The starting design is a 66-residue minibinder against a thioesterase from Flavobacteriales. Every structure and binding effect described here comes from computed models of the complex, not from measurement.

Target sequence: MKKFEKTFFASWTDLDPNWHVANHNYIKYAADTRVSFFSVIMLDKDKFEDLQIGPVLFYEHMHYYREILMGVEFNVNIEIDGYSEDGKFFSMFQNFYDNQGNHLAHLDLAFGIIDRRTRKLTSMPDTSFEILKKAPKSKTFKILRKEDMRKHGKFPEKNNRQ

Starting design: SYILLVQIGDNDYVAYEAEYDDDGYITLKPLMFVSTDDEEYEKLKEMADEGDVEIIDIDEFLELLD

Predicted structure:
Amino acid sequence: MKKFEKTFFASWTDLDPNWHVANHNYIKYAADTRVSFFSVIMLDKDKFEDLQIGPVLFYEHMHYYREILMGVEFNVNIEIDGYSEDGKFFSMFQNFYDNQGNHLAHLDLAFGIIDRRTRKLTSMPDTSFEILKKAPKSKTFKILRKEDMRKHGKFPEKNNRQ
Amino acid sequence: SYILLVQIGDNDYVAYEAEYDDDGYITLKPLMFVSTDDEEYEKLKEMADEGDVEIIDIDEFLELLD
């Protein structure tokens, strides 16, 4: 697999009051691209249901570089930034580009898979994991440890100023 | 919005910020991964004892996504 990306068009229903793609829709496009990627690695919705497993995000950090205007065609890619040897922890980058090659946004995320029956983190199925290992890798790719899931952590603090 | 501390293993949790959108669907933003031996876990437990954080297991978490 040399490249993985999905193409989108900004529609009026995706816009904020300033006529630009609303920030929450970037997350939606990225999630849509990941759903397509999971299908390619043989881990679609039906497979998740059959195996009684589901994905869980550990962190999600978005950088916005350029606004996306109505009618602009853009793509969202996937690059594997890391995985653990036991197949329990995964990180990836998703980059947004327009047709001119301008970098629109960058998403840094990590996830794992929960077994609904044991109620614990589980390994990605071997077939899917072997396919994922052949996906495009980032320049910063590394073998992950559990401690790497703490990247971008934000402690939720109570607002005591009220 | 409110804070969920979701148990994903014997010693591992993920904290989320949860919010209902205008259509009534829940949205979840991952805040941090913690283990029970982390200082942050003890602080989150204290917030839960005070009612500022809700601790749930994975089954409860998945039910929120429906």

The binder's strands lie against the target's Leu57 to Glu60, with binder residues Ile8, Val14, Pro30 and Phe33 gathered around target Phe58. Its first helix covers the target loop holding Phe155 and Pro156, and its second meets target Ile114, Arg116 and Arg119. Acidic binder side chains pair with the surrounding lysines and arginines.

## Design 1: D57L and F61H

As long as D57L and F61H are included, the binder is predicted to fall far behind the parent sequence. Leucine cannot keep Asp57's salt bridge to target Arg119, and histidine is more polar than Phe61, which grazes target Val56. No reliable pose emerges, and either mutation could be responsible.

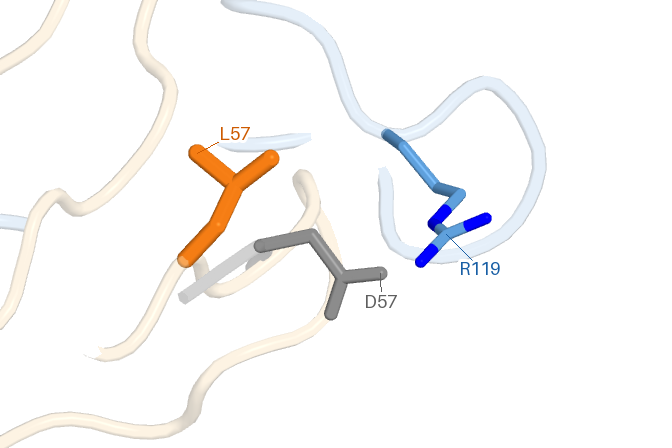
D57L beside target Arg119, laid onto the parent's pose, with the old side chain gray, the new one orange and target residues blue. These views use one predicted model apiece and draw its polar contacts as dashes; only those that persist from model to model count as bonds in the text.

## Design 2: M32A and S35E

Our model estimates that M32A with S35E leaves binding about the same. Met32 packs against target Gly153 and Phe155, and Ser35 hydrogen-bonds to target Arg150; neither replacement keeps a steady contact. The binder also sits differently, so the tie says little about the original contacts. The parent stays.

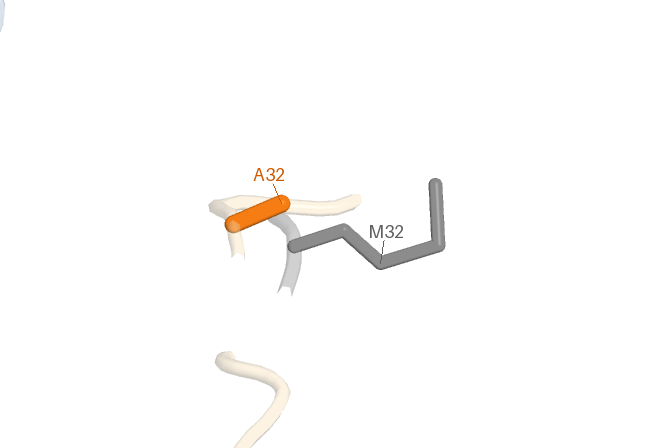
M32A, with the old binder laid onto the new pose and no target residue close enough to draw.

## Design 3: I8V and I58T

In silico, affinity declines with I8V and I58T. The binder's Ile8 rests on target Phe58 and Ile114, and its Ile58 on target Ile114 and Arg119. Both replacements are smaller and threonine is polar, which may leave this hydrophobic patch underfilled. The pose becomes uncertain.

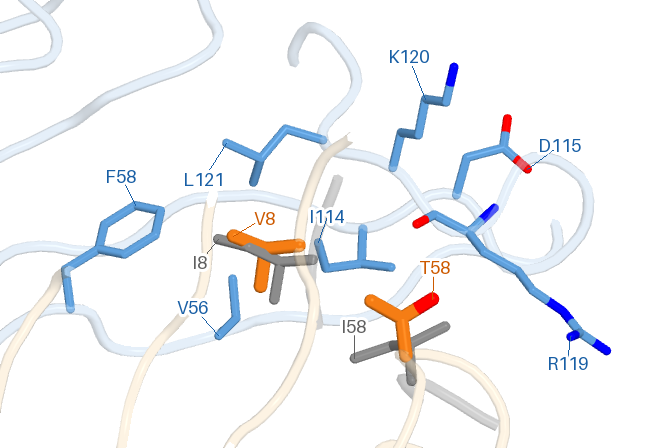
I8V and I58T among target residues including Phe58, Ile114 and Arg119.

## Design 4: D12R and Y16K

With D12R and Y16K, the binder is expected to do far worse than the parent sequence. Asp12 forms a salt bridge with target Lys146, and Tyr16 hydrogen-bonds to the backbone of target Leu57. Added positive charge plausibly suits this basic surface poorly, and the model finds no dependable placement.

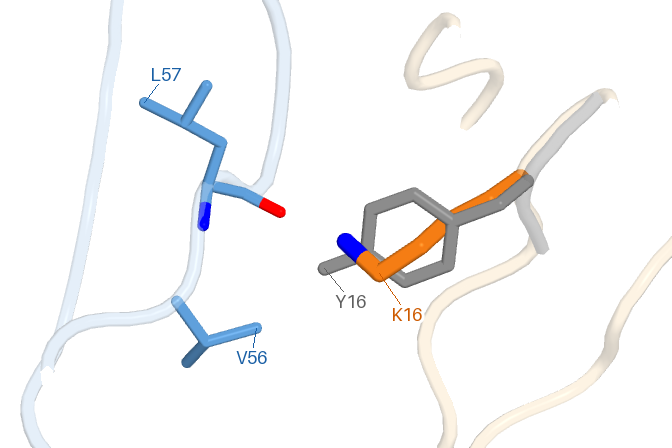
Y16K near target Val56 and Leu57, laid onto the parent's pose.

## Design 5: E40K

Our model estimates that E40K alone sharply diminishes binding. The binder's Glu40 packs against target Phe155, and with lysine no convincing pose remains. Lysine could also pack on a ring, so the likelier problem is reversing a charge that faces a positively charged site.

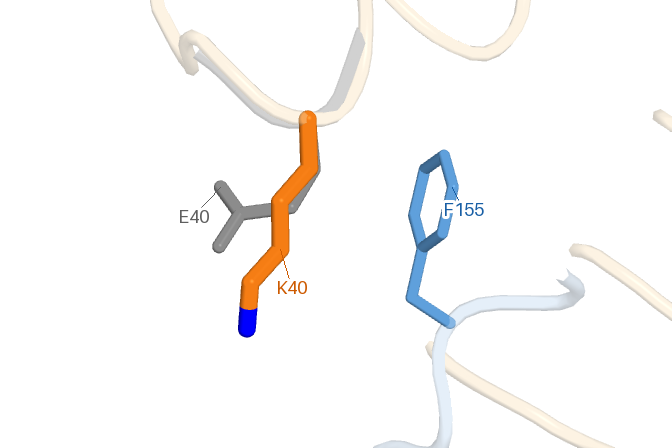
E40K beside target Phe155, laid onto the parent's pose.

## Design 6: I8E and Y16V

In silico, the affinity of the I8E and Y16V design drops far below the parent's. Glutamate would put a charge against target Phe58 and Ile114, while valine lacks a hydroxyl to offer the backbone of target Leu57. Either could explain why the binder no longer settles into place.

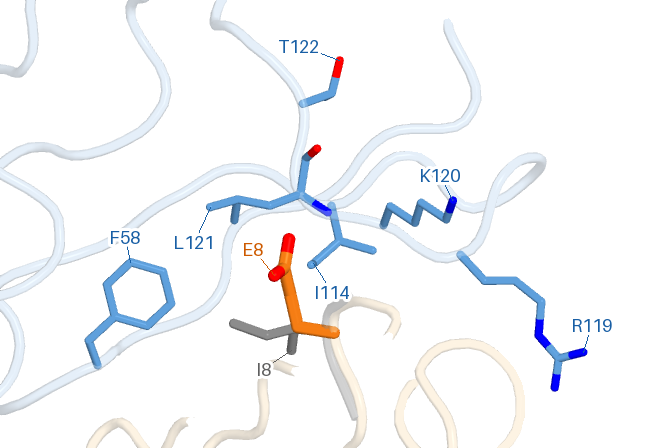
I8E near target Phe58, Ile114 and Leu121, laid onto the parent's pose.

## Design 7: L44I and I58Q

Carrying L44I and I58Q, the binder is predicted to underperform the parent sequence badly. Isoleucine changes the shape of Leu44, which covers target Phe155 and Pro156, and glutamine brings a polar amide to target Ile114. With no trustworthy pose, their effects cannot be separated.

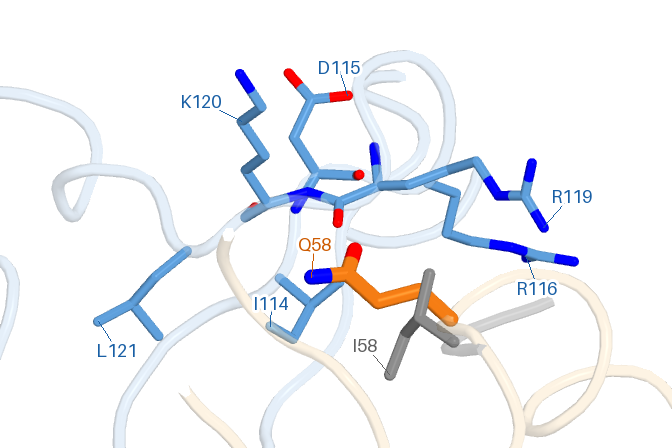
I58Q near target Ile114, Arg116 and Arg119, laid onto the parent's pose.

## Design 8: F33I and D38S

Our model estimates that F33I with D38S weakens binding. The binder's Phe33 nestles among target Phe58, Phe89, Lys146 and Met149, a space isoleucine probably fills less well. Serine also gives up Asp38's salt bridge to target Arg150. The resulting pose is unreliable.

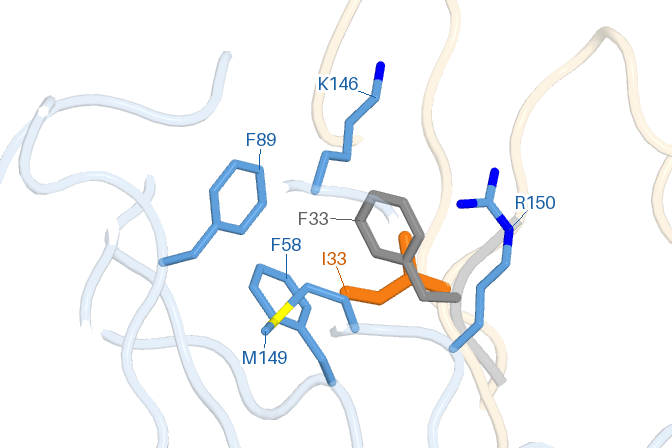
F33I among target Phe58, Phe89, Lys146, Met149 and Arg150, laid onto the parent's pose.

## Design 9: F61V

In silico, F61V improves affinity, and this design becomes the parent sequence. Phe61, in the binder's second helix, only brushes target Val56, and valine makes no steady target contact. The contacts do not explain the gain, though removing a bulky ring might let the helix sit more comfortably.

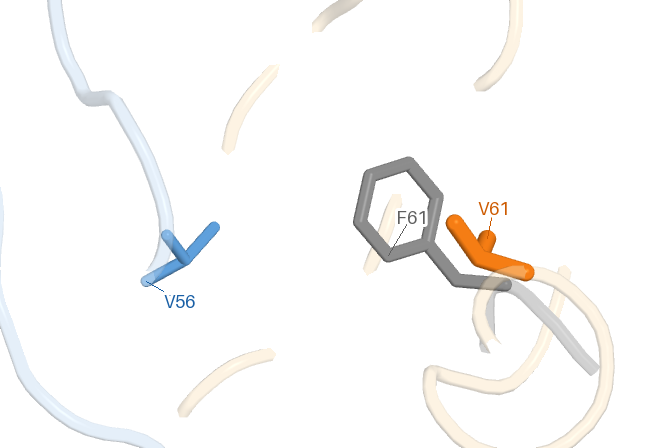
F61V beside target Val56.

## Design 10: D12P

As long as D12P is included, the binder is expected to trail the parent sequence by a wide margin. Asp12 packs against target Lys146 and pairs with its charge. Proline removes that pairing and may distort the binder's second strand. No credible pose survives to distinguish these explanations.

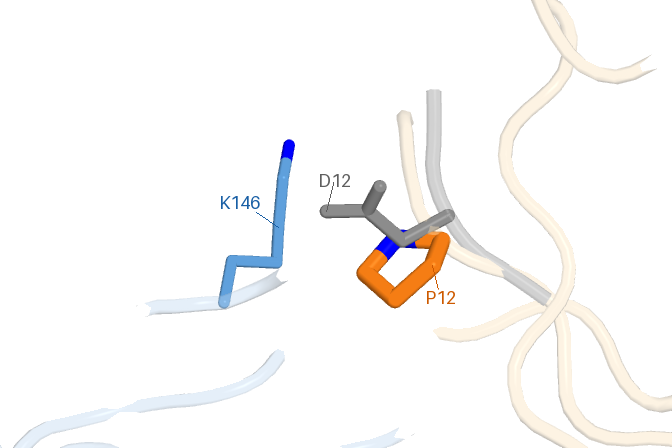
D12P beside target Lys146, laid onto the parent's pose.

## Design 11: G9D and Y41F

Our model estimates that G9D with Y41F does not appreciably change binding, so neither is kept. Gly9 skims target Lys120, and aspartate skims Leu121 as well. Binder position 41 has no steady target contact with either ring. Extra packing appears elsewhere, including binder Ile8 on target Leu121, without a clear benefit.

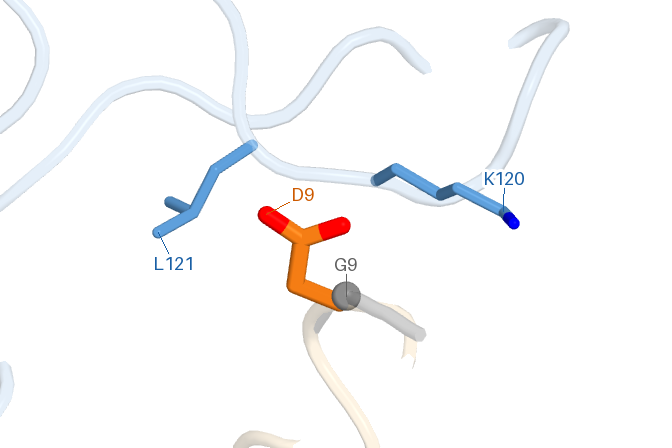
G9D near target Lys120 and Leu121.

## Design 12: I58P and D59E

In silico, affinity rises with I58P and D59E, and both pass into the parent sequence. Proline keeps the packing on target Ile114 and Arg119, and its ring may suit the start of the binder's second helix. The longer Glu59 moves its salt bridge from target Arg119 to Arg116. Binder Leu62 also gains target Gly54 and Ile114, and binder Asp66 pairs with Arg116, suggesting a better-seated helix.

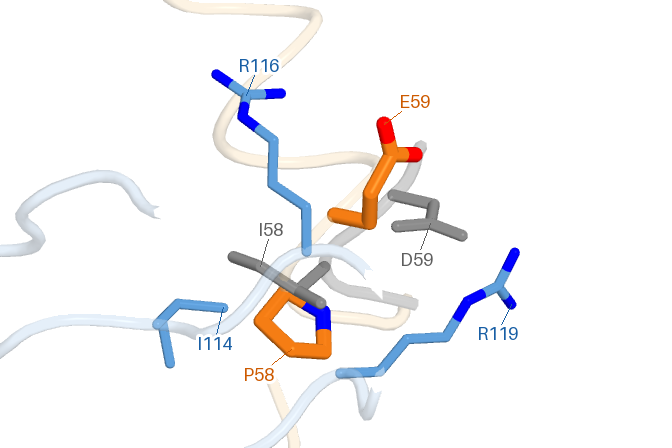
I58P and D59E near target Ile114, Arg116 and Arg119.

## Design 13: I8Q and E59Q

With I8Q and E59Q, the binder is predicted to fall well short of the parent sequence, by a large margin. Gln8 would bring a polar group to target Phe58 and Ile114, and Gln59 cannot form a salt bridge with target Arg116. The pose is again uncertain, as in each earlier design that replaces the binder's Ile8.

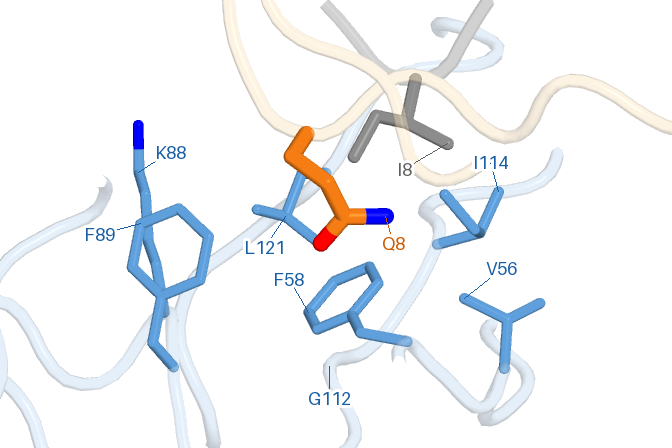
I8Q near target Phe58, Phe89, Ile114 and Leu121, laid onto the parent's pose.

## Design 14: D38N and V61L

Our model estimates that D38N with V61L boosts binding, and both are carried forward. Asn38 trades a salt bridge with target Arg150 for a hydrogen bond and packing, while Leu61 lightly touches target Val56. Binder Ser35 loses its bond to Arg150, but binder Phe33 gains packing and a backbone hydrogen bond there, and binder Met32 reaches target Lys154. This rearrangement may help, though neither mutation is tested alone.

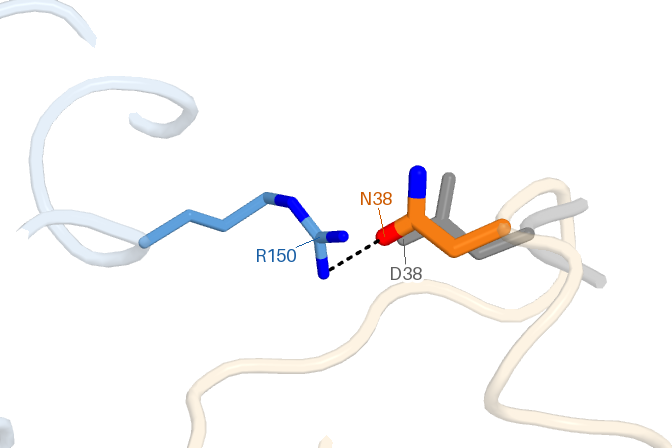
D38N beside target Arg150.

## Design 15: E50A

In silico, the E50A design's affinity is on par with the parent's, and the mutation is not kept. Glu50, in the binder's first helix, has only a glancing contact with target Lys158, and alanine has no steady one. This peripheral charge appears dispensable.

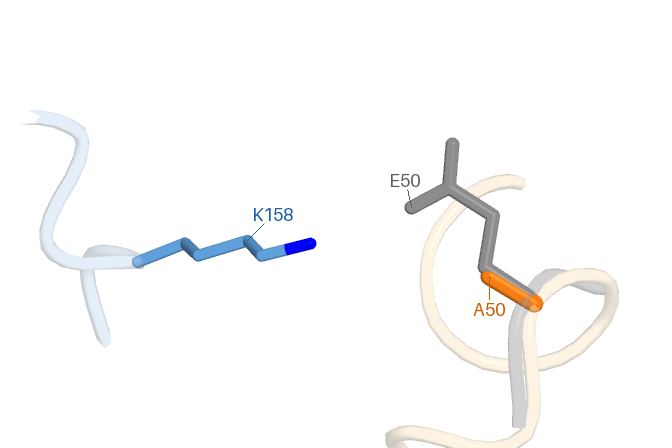
E50A near target Lys158.

## Design 16: G9D and E59Q

As long as G9D and E59Q are included, the binder is expected to outbind the parent sequence, which it replaces. Asp9 grazes target Lys120 and Leu121, where glycine has no steady contact. Gln59 exchanges the salt bridge to target Arg116 for a hydrogen bond and still packs on Arg116 and Arg119, while binder Leu62 gains target Val56. Credit cannot be divided, but tolerance of E59Q here points to I8Q as the likelier problem in design 13.

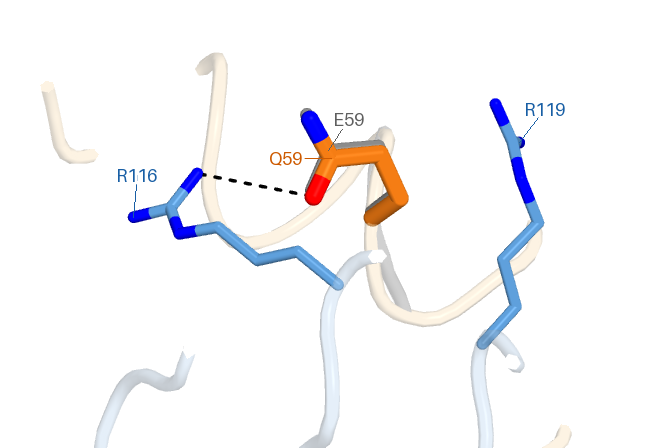
E59Q near target Arg116 and Arg119.

## Design 17: L31Y and K43W

Our model estimates that L31Y with K43W greatly diminishes binding. The binder's Leu31 packs on target Pro156 and shares a backbone hydrogen bond with target Lys154, while its Lys43 lies against target Phe155. Large aromatic replacements may crowd this loop, though the model offers no firm pose to check.

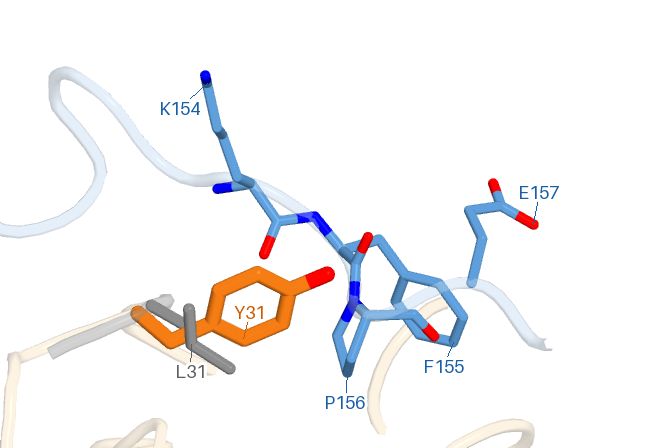
L31Y near target Lys154, Phe155 and Pro156, laid onto the parent's pose.

## Design 18: P30A and P58L

In silico, affinity declines steeply with P30A and P58L. Pro30 spans target Leu57 to Glu60, whereas alanine reaches only Phe58 and Tyr59. Leu58 keeps target Ile114 and Arg119 and adds Lys120, but binder Ile8 loses Ile114 and the hydrogen bond from binder Gln59 shifts from Arg116 to Arg119. Thinner strand coverage or a displaced helix could explain the loss.

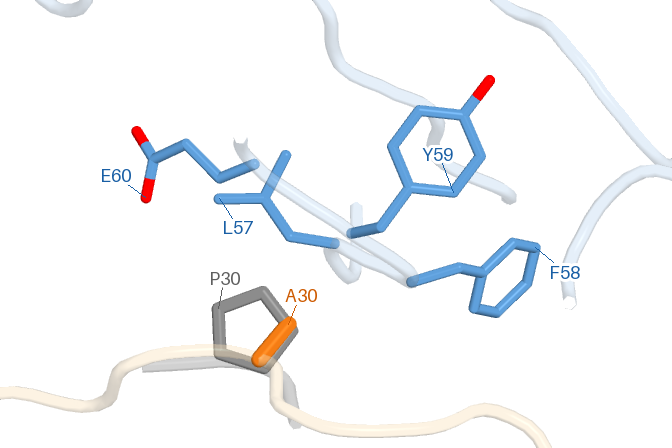
P30A against target Leu57, Phe58, Tyr59 and Glu60.

## What the predictions favor

The best overall is design 16, which differs from the start by G9D, D38N, I58P, D59Q and F61L. Its modelled interface is confident, and its predicted binding is far better than the starting design's.

Final design: SYILLVQIDDNDYVAYEAEYDDDGYITLKPLMFVSTDNEEYEKLKEMADEGDVEIIDPQELLELLD

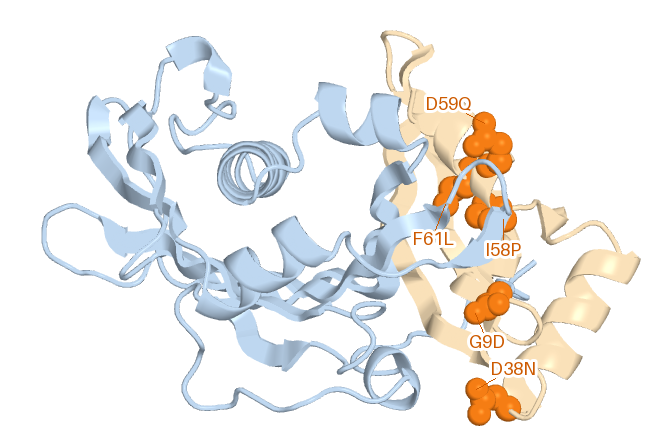
The final complex, with the target pale blue, the binder pale orange and side chains that differ from the start as orange spheres.

The predictions favor a close-fitting hydrophobic center: binder Ile8, Val14, Pro30 and Phe33 around target Phe58, and binder Leu31, Met32, Leu44 and Met47 along the target's Phe155 loop. In the binder's second helix, they favor proline at 58 and leucine at 62 against target Ile114, with an aliphatic residue at 61. Much of this rests on paired mutations or on contacts never varied.

Around that center, the strongest single-mutation evidence supports keeping binder Asp12, which pairs with target Lys146, and Glu40, which pairs with target Arg150 in the final model. Binder Asp57 and Tyr16 retain their bonds to target Arg119 and the Leu57 backbone, while neutral amides at binder positions 38 and 59 suffice for target Arg150 and Arg116. The models argue against adding positive charge, placing polar or smaller residues in the hydrophobic center, putting proline at binder position 12, and crowding the target's Phe155 loop with large rings.